Researcher: How does this antibody Fv sit on ribonuclease VapC1 from Aquifex aeolicus?

Starting design: VH: QITLKESGPTLVKPTQTLTLTCTVSGFSLTDYFVHWIRQPPGKALEWLGVIILPNLNIYNAAFMSRLTITKDNSKNQVVLTMNNMDPVDTATYYCARTAKGRSNSGYWGQGTLVTVSS VL: DIQMTQSPSSLSASVGDRVTITCKASQDIKKYLAWYQQKPGKAPKLLIYDASSLQTGVPDRFSGSGYGTDFTFTISSLQPEDIATYFCQQARIYPLTFGQGTKLEIK

Target: MNSEKVFVDGNVIVDIFDERRVNHKYSVQAIRILLANKFDLLTSSDLITTVYYVLSKIDKKKALSDIKEVVNILEIIPFGKAEVEKAIELMEGDKNFKDLEDTLQYVLAKKEGCKLILSNDKSFYSPDIEVLTTEEFCERWNTL

Computed backbone of the complex, before any changes:
């Protein structure tokens, strides 16, 4: 695909499949907008297992089916030692990187050239890639 | 063998609601996207919409006020519902499959002609 | 929405002829164009995707080219079974949109 790349955080993916969550409607709408405009959506392999864990507390069989479906709309970014070491390096050198999981997300988004990180974690830090909540994304899209 | 088959009424009166079912075989609805497309007699194809996830659809704005697409993965069915039918909605209705990253389709149903007439 | 304009609207040619059909998009669709063949009473059959990639099982007398807004579909040597209507479709942005079609007849 020759489209802009967007990194999708695990909380957004969980939102899609759990209508009880406060951000459900915004997260569904944000993903709908991105897919309708053929953006490339990316997430990390560790977030997929975290999403499965959260959803499986409700229904294990449905959770696996939900993962099977969502990986058709997401590119899954593999990572290894190099990416982990970079995340640790960032946390040591920049106190704004406070959470290893979030920092790893940033490292992967940067490596893949993502132009946007979509996350409902308001504490998600990125020095250069824009971070929007799903509500903020939807509001910006409507004012374009 | 991959197949898609449209089923439902072939004659609908104006103002009535059309319901069409696309039954698929040879693939899972969790792995592929199913679209609805229609073709009025002698006219171009018109894309109606696609179901991406059970709760995530993308609709053509021209139809979205009266269009609903749902799916049931366990029944291998994708259902089109279109309210307030009008004679101009007379067309052959197709379902078609696309893979991740593609919005063109090598797998179409045979189509079903729906006539909207008193 | 991206409008797709085909020309010509109809075409008459002899067996063995080279046939060319063009498709123009109202906006940049990069390589994301498909060509379909449709015979009366039948569903569209995908021939070409991504402007120039031949779908599996399609004869190599069919080809496509182009990028951006201007695209060309070619049958190198027309066969009697190629009588059909041919459509382009942009696959870059929803809503997916189709050309009006080119009806191809044999002289």
């Amino acid at each position: 695909m020759n489209s802009e790349k967007v990194f999708v955080d695990g909380n957004v993916i969980v939102d899609i499949f759990d209508e009880r969550r406060v951000n459900h409607k915004y997260s569904v709408q944000a993903i709908r907008i991105l897919l309708a405009n053929k953006f490339d959506l990316l997430t990390s392999s560790d977030l997929i297992t975290t999403v499965y864990y959260v959803l499986s507390k409700i229904d294990k069989k449905k959770a696996l089916s939900d993962i099977k479906e969502v990986v058709n709309i997401l590119e899954i970014i593999p990572f290894g030692k190099a990416e982990v070491e970079k995340a640790i390096e960032l946390m040591e050198g920049d106190k704004n990187f406070k959470d290893l999981e979030d920092t790893l997300q940033y490292v992967l988004a940067k490596k893949e050239g993502c132009k946007l990180i979509l996350s409902n974690d308001k504490s998600f830090y990125s020095p250069d890639i824009e971070v929007l909540t799903t509500e903020e994304f939807c509001e910006r899209w409507n004012t374009l | 063998q991959i197949t898609l088959k449209e089923s439902g009424p072939t004659l609908v009166k104006p103002t009535q609601t059309l319901t069409l079912t696309c039954t698929v075989s040879g693939f899972s609805l969790t792995d592929y996207f199913v679209h609805w497309i229609r073709q009025p007699p002698g006219k171009a194809l018109e894309w109606l919409g696609v179901i991406i996830l059970p709760n995530l659809n993308i609709y053509n704005a021209a139809f979205m006020s009266r269009l609903t697409i749902t799916k049931d993965n366990s029944k291998n069915q994708v259902v089109l519902t279109m309210n307030n039918m009008d004679p101009v909605d007379t067309a052959t209705y197709y379902c078609a499959r696309t893979a991740k990253g593609r919005s063109n389709s090598g797998y179409w149903g045979q189509g079903t002609l729906v006539t909207v007439s008193s | 929405d991206i409008q797709m304009t085909q020309s010509p609207s109809s075409l008459s040619a002899s067996v063995g002829d080279r046939v060319t059909i063009t498709c123009k998009a109202s906006q940049d669709i990069k390589k994301y164009l498909a060509w379909y063949q449709q015979k009366p009473g039948k569903a569209p059959k995908l021939l070409i995707y991504d402007a120039s990639s031949l779908q599996t099982g399609v004869p190599d007398r069919f080809s496509g080219s182009g990028y951006g807004t201007d695209f060309t579909f070619t049958i190198s040597s027309l066969q009697p079974e190629d009588i059909a209507t041919y459509f382009c479709q942009q696959a870059r942005i929803y809503p997916l949109t189709f050309g009006q079609g080119t009806k191809l007849e044999i002289k």

Modeller: Every structure and shift in binding here is computed, not measured. Numbering runs sequentially along each chain; H: and L: mark the binder's heavy and light chains, and target residues have no prefix.

CDR-H2 lies against the target's helices, with H:L53 on F17, E69 and I73, H:L56 on I31 and R32, and H:I58 on L35 and A36. In CDR-H1, H:T30 meets K68, E69 and N72. Framework H:K71 forms a salt bridge with E69, while CDR-L3 reaches A36 and K38.

Researcher: How would S to E at position H:28, I to F at H:52 and L to E at H:56 fare together?

Modeller: Likely far worse than the start. No reliable pose emerges. Putting a charge where H:L56 meets hydrophobic I31 may be costly, but the changes aren't separated.

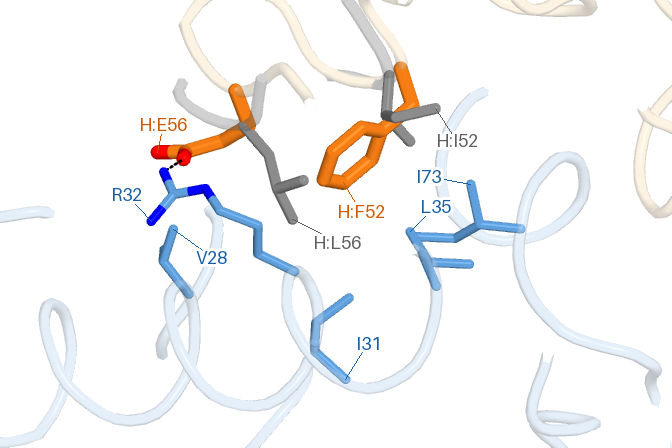
I to F at H:52 and L to E at H:56, old side chains gray and new orange, with target I31, R32, L35 and I73 in blue. Here and below, any dashes link polar atoms that lie close in one sampled model; some don't hold up in repeat predictions, and the text doesn't count them.

Researcher: Are L to I at position H:56, K to N at H:100 and G to K at H:101 worth keeping?

Modeller: No, predicted binding declines. In CDR-H3, H:K101 gains a salt bridge to E75, but H:N100 loses lysine's hydrogen bonds to the V71 and L74 backbone. H:I56 keeps I31 and releases R32.

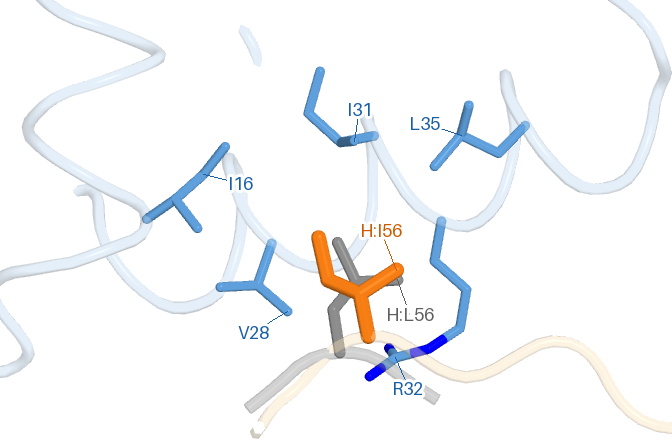
L to I at H:56, with target I31 and R32.

Researcher: True or false: K to Y at position H:100 weakens predicted binding.

Modeller: False; it is predicted to be roughly equal. The ring rests against L35, N72 and I73 and hydrogen-bonds to the F39 backbone, perhaps compensating for lysine's lost bonds.

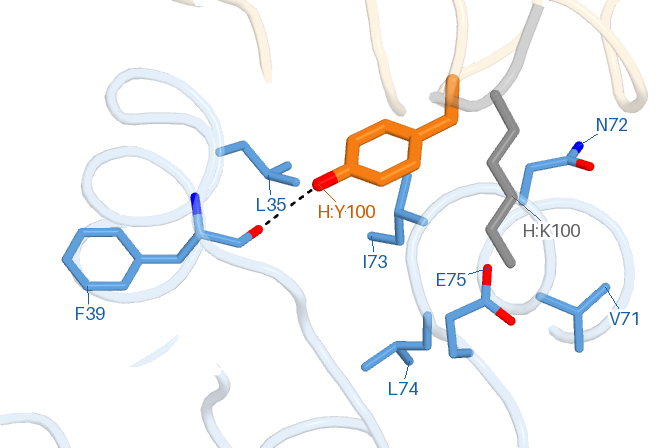
K to Y at H:100, with target L35, F39, N72 and I73.

Researcher: Would D to M at position H:31 make any difference?

Modeller: Essentially none is predicted. Aspartate only grazes K68 and N72, and methionine only N72, so this CDR-H1 side chain seems peripheral.

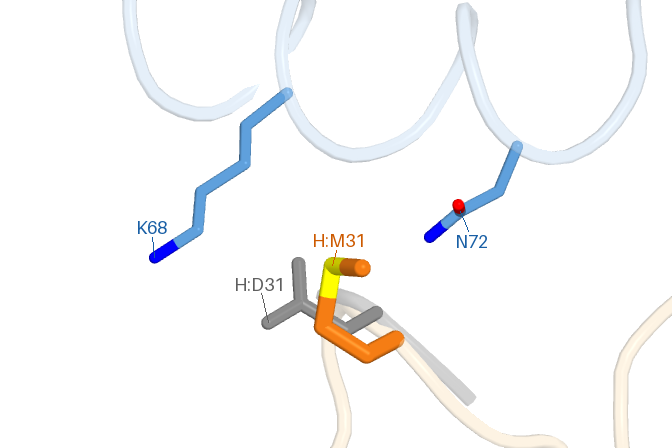
D to M at H:31, with target K68 and N72.

Researcher: What's the likely effect of L to K at position H:29, D to T at H:31 and I to Y at H:58?

Modeller: A large predicted loss, with no dependable pose. Tyrosine may crowd isoleucine's place on L35 and A36. H:L29 has no steady target contact, so lysine there might instead disturb the loop itself.

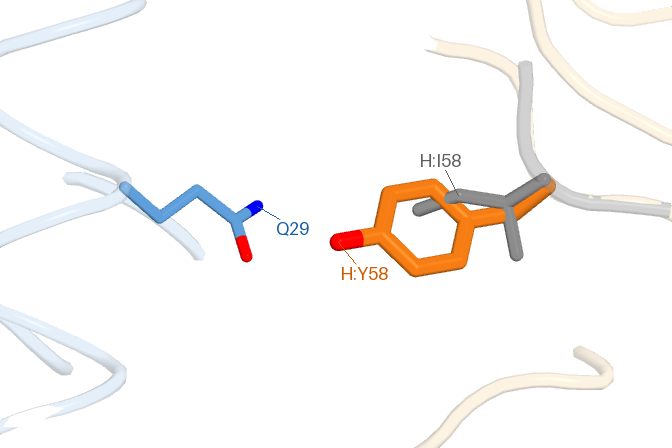
I to Y at H:58, with target Q29 and the old binder overlaid on the new pose.

Researcher: True or false: N to Q at position H:57 changes binding very little.

Modeller: False; predicted binding improves, and this mutant becomes the current lead. Both residues bond to R32 through their own backbone. L:Y32 gains a hydrogen bond to the M1 backbone, but the local contacts don't explain the improvement.

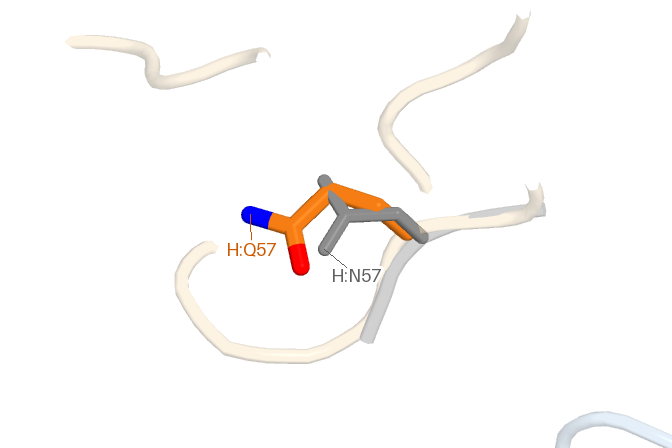
N to Q at H:57, with no target residue close enough to draw.

Researcher: How would Y to L at position L:94 fare against the current lead?

Modeller: Likely better, and it is carried forward. Leucine preserves this CDR-L3 position's packing and backbone hydrogen bond with A36, so neither needs a ring. Elsewhere L:K30 bonds to the N2 backbone and L:Y32 settles against K38, which may contribute.

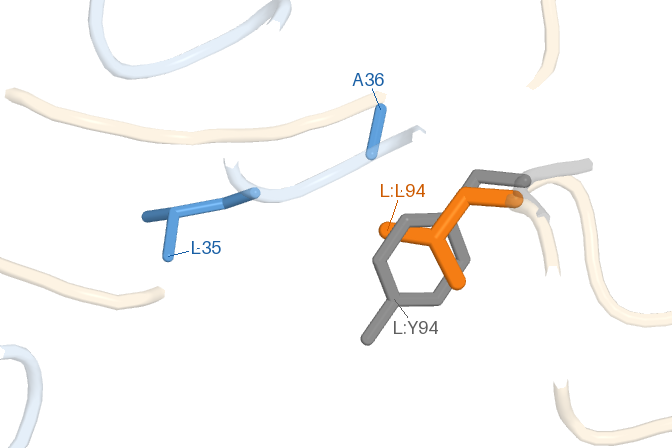
Y to L at L:94, with target L35 and A36.

Researcher: Are L to I at position H:56, G to R at H:101 and Y to E at L:32 worth adopting?

Modeller: Not especially; predicted binding barely changes. H:I56 trades R32 for I16, H:R101 pairs with E75, and L:32 shifts from K38 to M1. A new salt bridge doesn't guarantee a net gain.

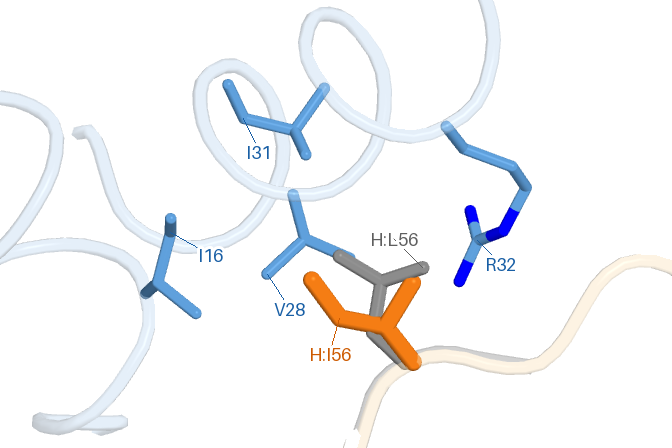
L to I at H:56, with target I16, I31 and R32.

Researcher: True or false: Y to E at position L:32 alone loosens predicted binding.

Modeller: False; it is modelled as about equal. Tyrosine in CDR-L1 leans on K38, whereas glutamate hardly reaches it despite the opposite charge. H:S103 picks up a hydrogen bond to K38.

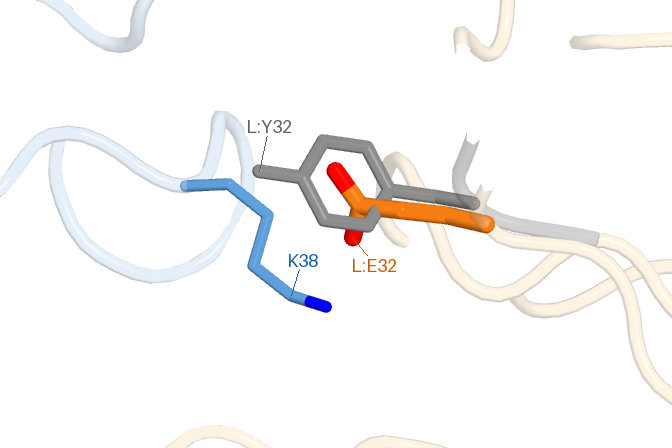
Y to E at L:32, with target K38.

Researcher: Would P to V at position H:54, K to N at L:30 and L to Y at L:94 alter binding?

Modeller: Hardly, by prediction. H:V54 bonds to E69 through its backbone, plausibly using the amide hydrogen that proline lacks. L:Y94 adds contact with K38, but L:N30 gives up the bond to N2.

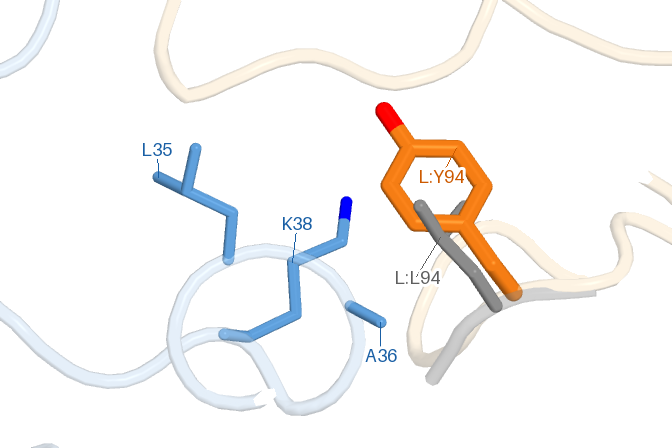
L to Y at L:94, with target L35, A36 and K38.

Researcher: What should G to R at position H:101 do alone?

Modeller: It is expected to reduce binding. Glycine only brushes K38, while arginine forms a salt bridge with D40. However, neighbouring H:K100 loses its bonds to L74 and E75, which may outweigh that.

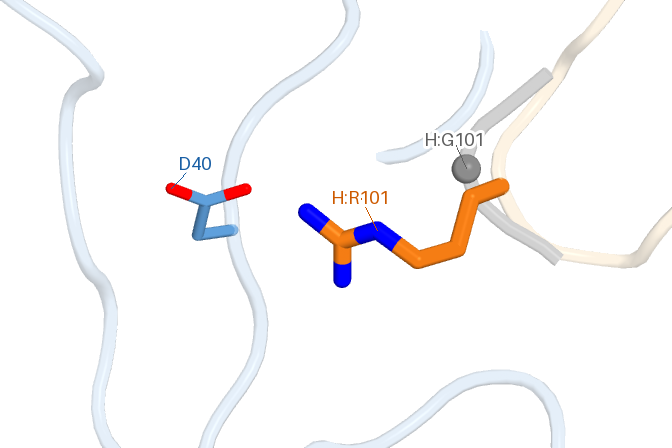
G to R at H:101, with target D40.

Researcher: True or false: T to K at position H:30 matters very little.

Modeller: False; predicted binding deteriorates sharply, leaving no trustworthy pose. Threonine fits against K68 and E69 and hydrogen-bonds to K68. A long, positive side chain may both crowd that spot and repel K68.

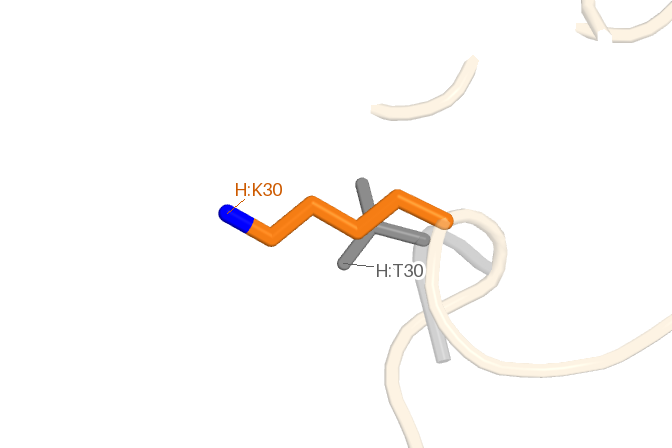
T to K at H:30, with the old binder overlaid on the new pose and no target residue close enough to draw.

Researcher: How would F to I at position H:33, K to H at H:100 and Y to D at L:32 compare?

Modeller: Likely on par with the current lead. H:I33 loses the ring's contact with N72 and I73, and H:H100 lets go of N72, L74 and E75. L:D32 may compensate by adding a salt bridge to K38 and a hydrogen bond to N2.

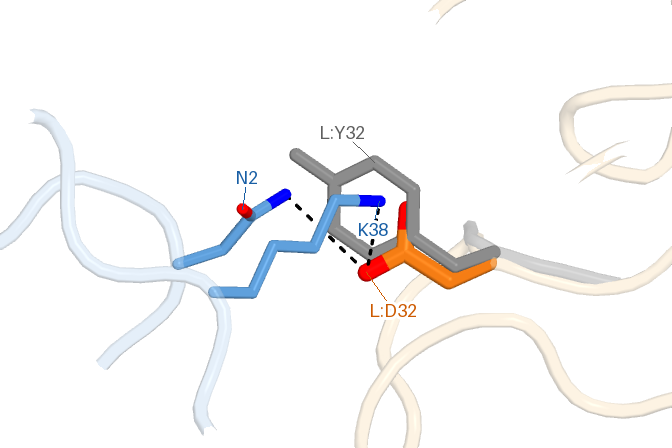
Y to D at L:32, with target N2 and K38.

Researcher: Are L to N at position H:53, L to Y at H:56 and L to V at L:94 worth keeping?

Modeller: No, predicted binding falls steeply, and the pose is uncertain. The mutant puts a polar group where H:L53 covers F17 and a bulky ring where H:L56 meets I31. Either could hurt, as could valine beside A36.

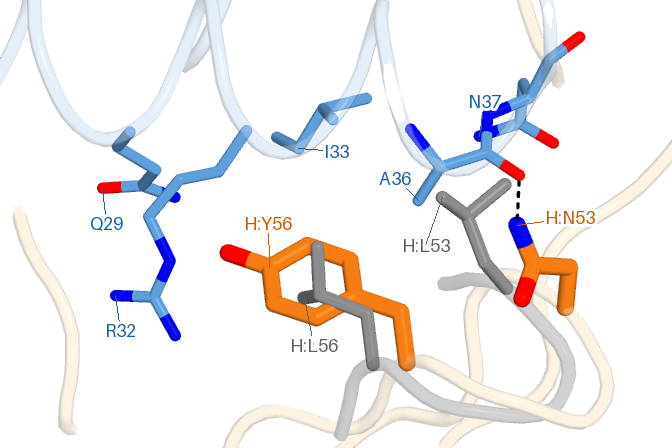
L to Y at H:56 and L to N at H:53, with target Q29, R32 and A36 and the old binder overlaid on the new pose.

Researcher: True or false: F to H at position H:33, K to H at H:100 and G to Y at H:101 weaken predicted binding.

Modeller: True, by a large margin. H:Y101 reaches L35, but H:H33 only skims N72 and I73, and H:H100 loses lysine's contacts. CDR-H2 also slips from I16 and R32, perhaps because the new tyrosine shifts the binder.

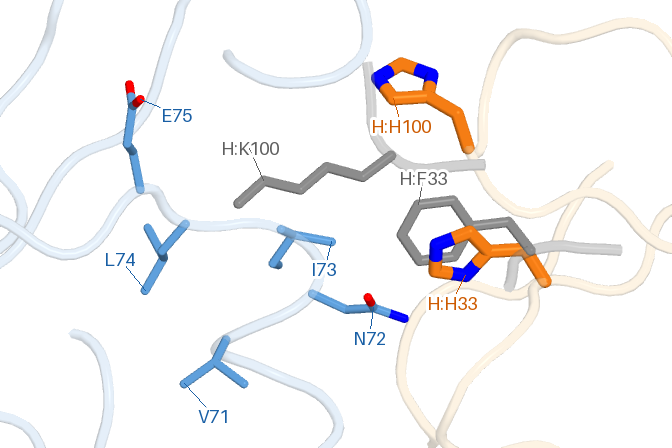
K to H at H:100 and F to H at H:33, with target N72, I73, L74 and E75.

Researcher: Would Y to G at position L:32 make a difference?

Modeller: Essentially none is expected. Glycine gives up the ring's contact with K38, while H:S103 bonds to that lysine instead. The ring appears dispensable.

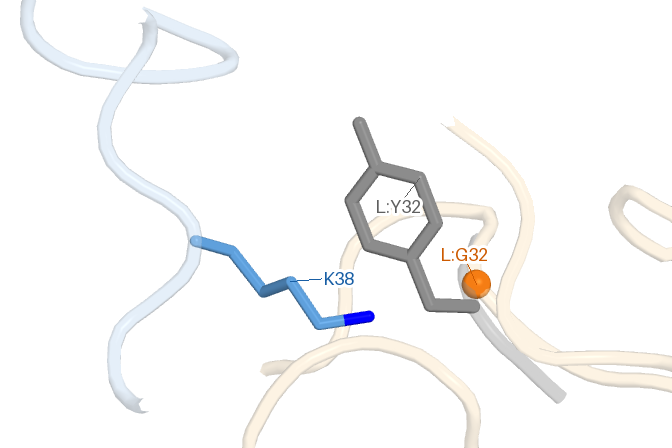
Y to G at L:32, with target K38.

Researcher: What's the likely effect of P to V at position H:54, Y to E at L:32 and L to Y at L:94?

Modeller: A slight predicted gain, making this the current lead. Where proline rests on E69, H:V54 bonds to it through its backbone and touches F17. L:E32 now forms a salt bridge with K38, and L:Y94 stays on A36. Each change also appears in a neutral mutant, so the benefit may depend on the combination.

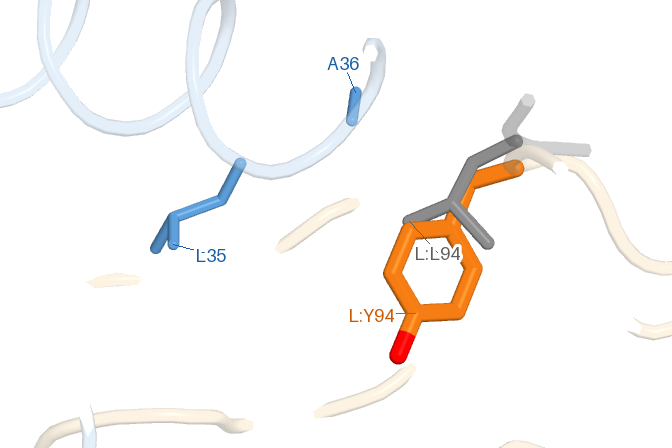
L to Y at L:94, with target L35 and A36.

Researcher: True or false: T to Q at position H:30 changes little.

Modeller: Probably false; predicted binding seems to decline. Glutamine keeps threonine's packing on K68 and E69 and adds hydrogen bonds to S65, K68 and N72, so its contacts don't explain a loss.

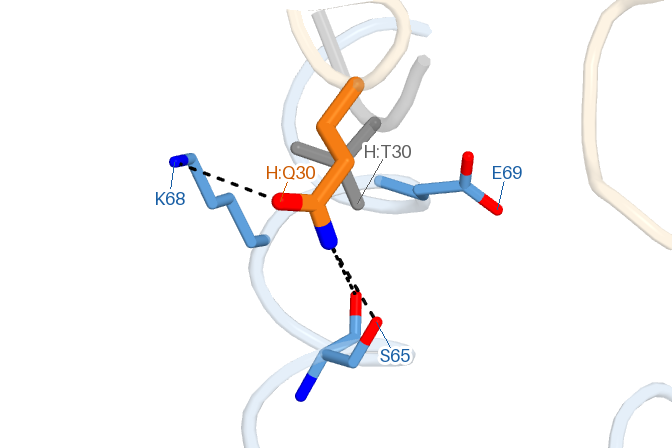
T to Q at H:30, with target S65, K68 and E69.

Researcher: Which design comes out best?

Modeller: The one with P to V at H:54, N to Q at H:57 and Y to E at L:32, with L:94 back to tyrosine. It is predicted to bind far better than the start, with a confidently modelled interface.

Final design: VH: QITLKESGPTLVKPTQTLTLTCTVSGFSLTDYFVHWIRQPPGKALEWLGVIILVNLQIYNAAFMSRLTITKDNSKNQVVLTMNNMDPVDTATYYCARTAKGRSNSGYWGQGTLVTVSS VL: DIQMTQSPSSLSASVGDRVTITCKASQDIKKELAWYQQKPGKAPKLLIYDASSLQTGVPDRFSGSGYGTDFTFTISSLQPEDIATYFCQQARIYPLTFGQGTKLEIK

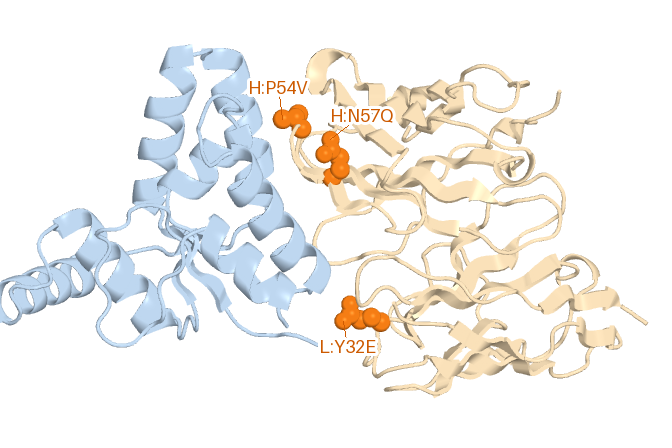
The final complex, target pale blue and binder pale orange, with side chains that differ from the start as orange spheres.

Researcher: What does this target want from a binder?

Modeller: The predictions favor aliphatic side chains at H:53, H:56 and H:58 over the patch formed by F17, I31, L35 and I73. They favor compact threonine at H:30 and glutamine at H:57, with H:K71 and H:N73 holding E69. Lysine or tyrosine suits H:100, and leucine or tyrosine suits L:94. Valine at H:54 and an acid at L:32, facing K38, may help slightly in combination.

They argue against long side chains at H:30, especially lysine, and against enlarging H:G101 just to add a salt bridge. Polar or bulky aromatic replacements in CDR-H2's hydrophobic face also look risky, though that evidence comes only from combined changes.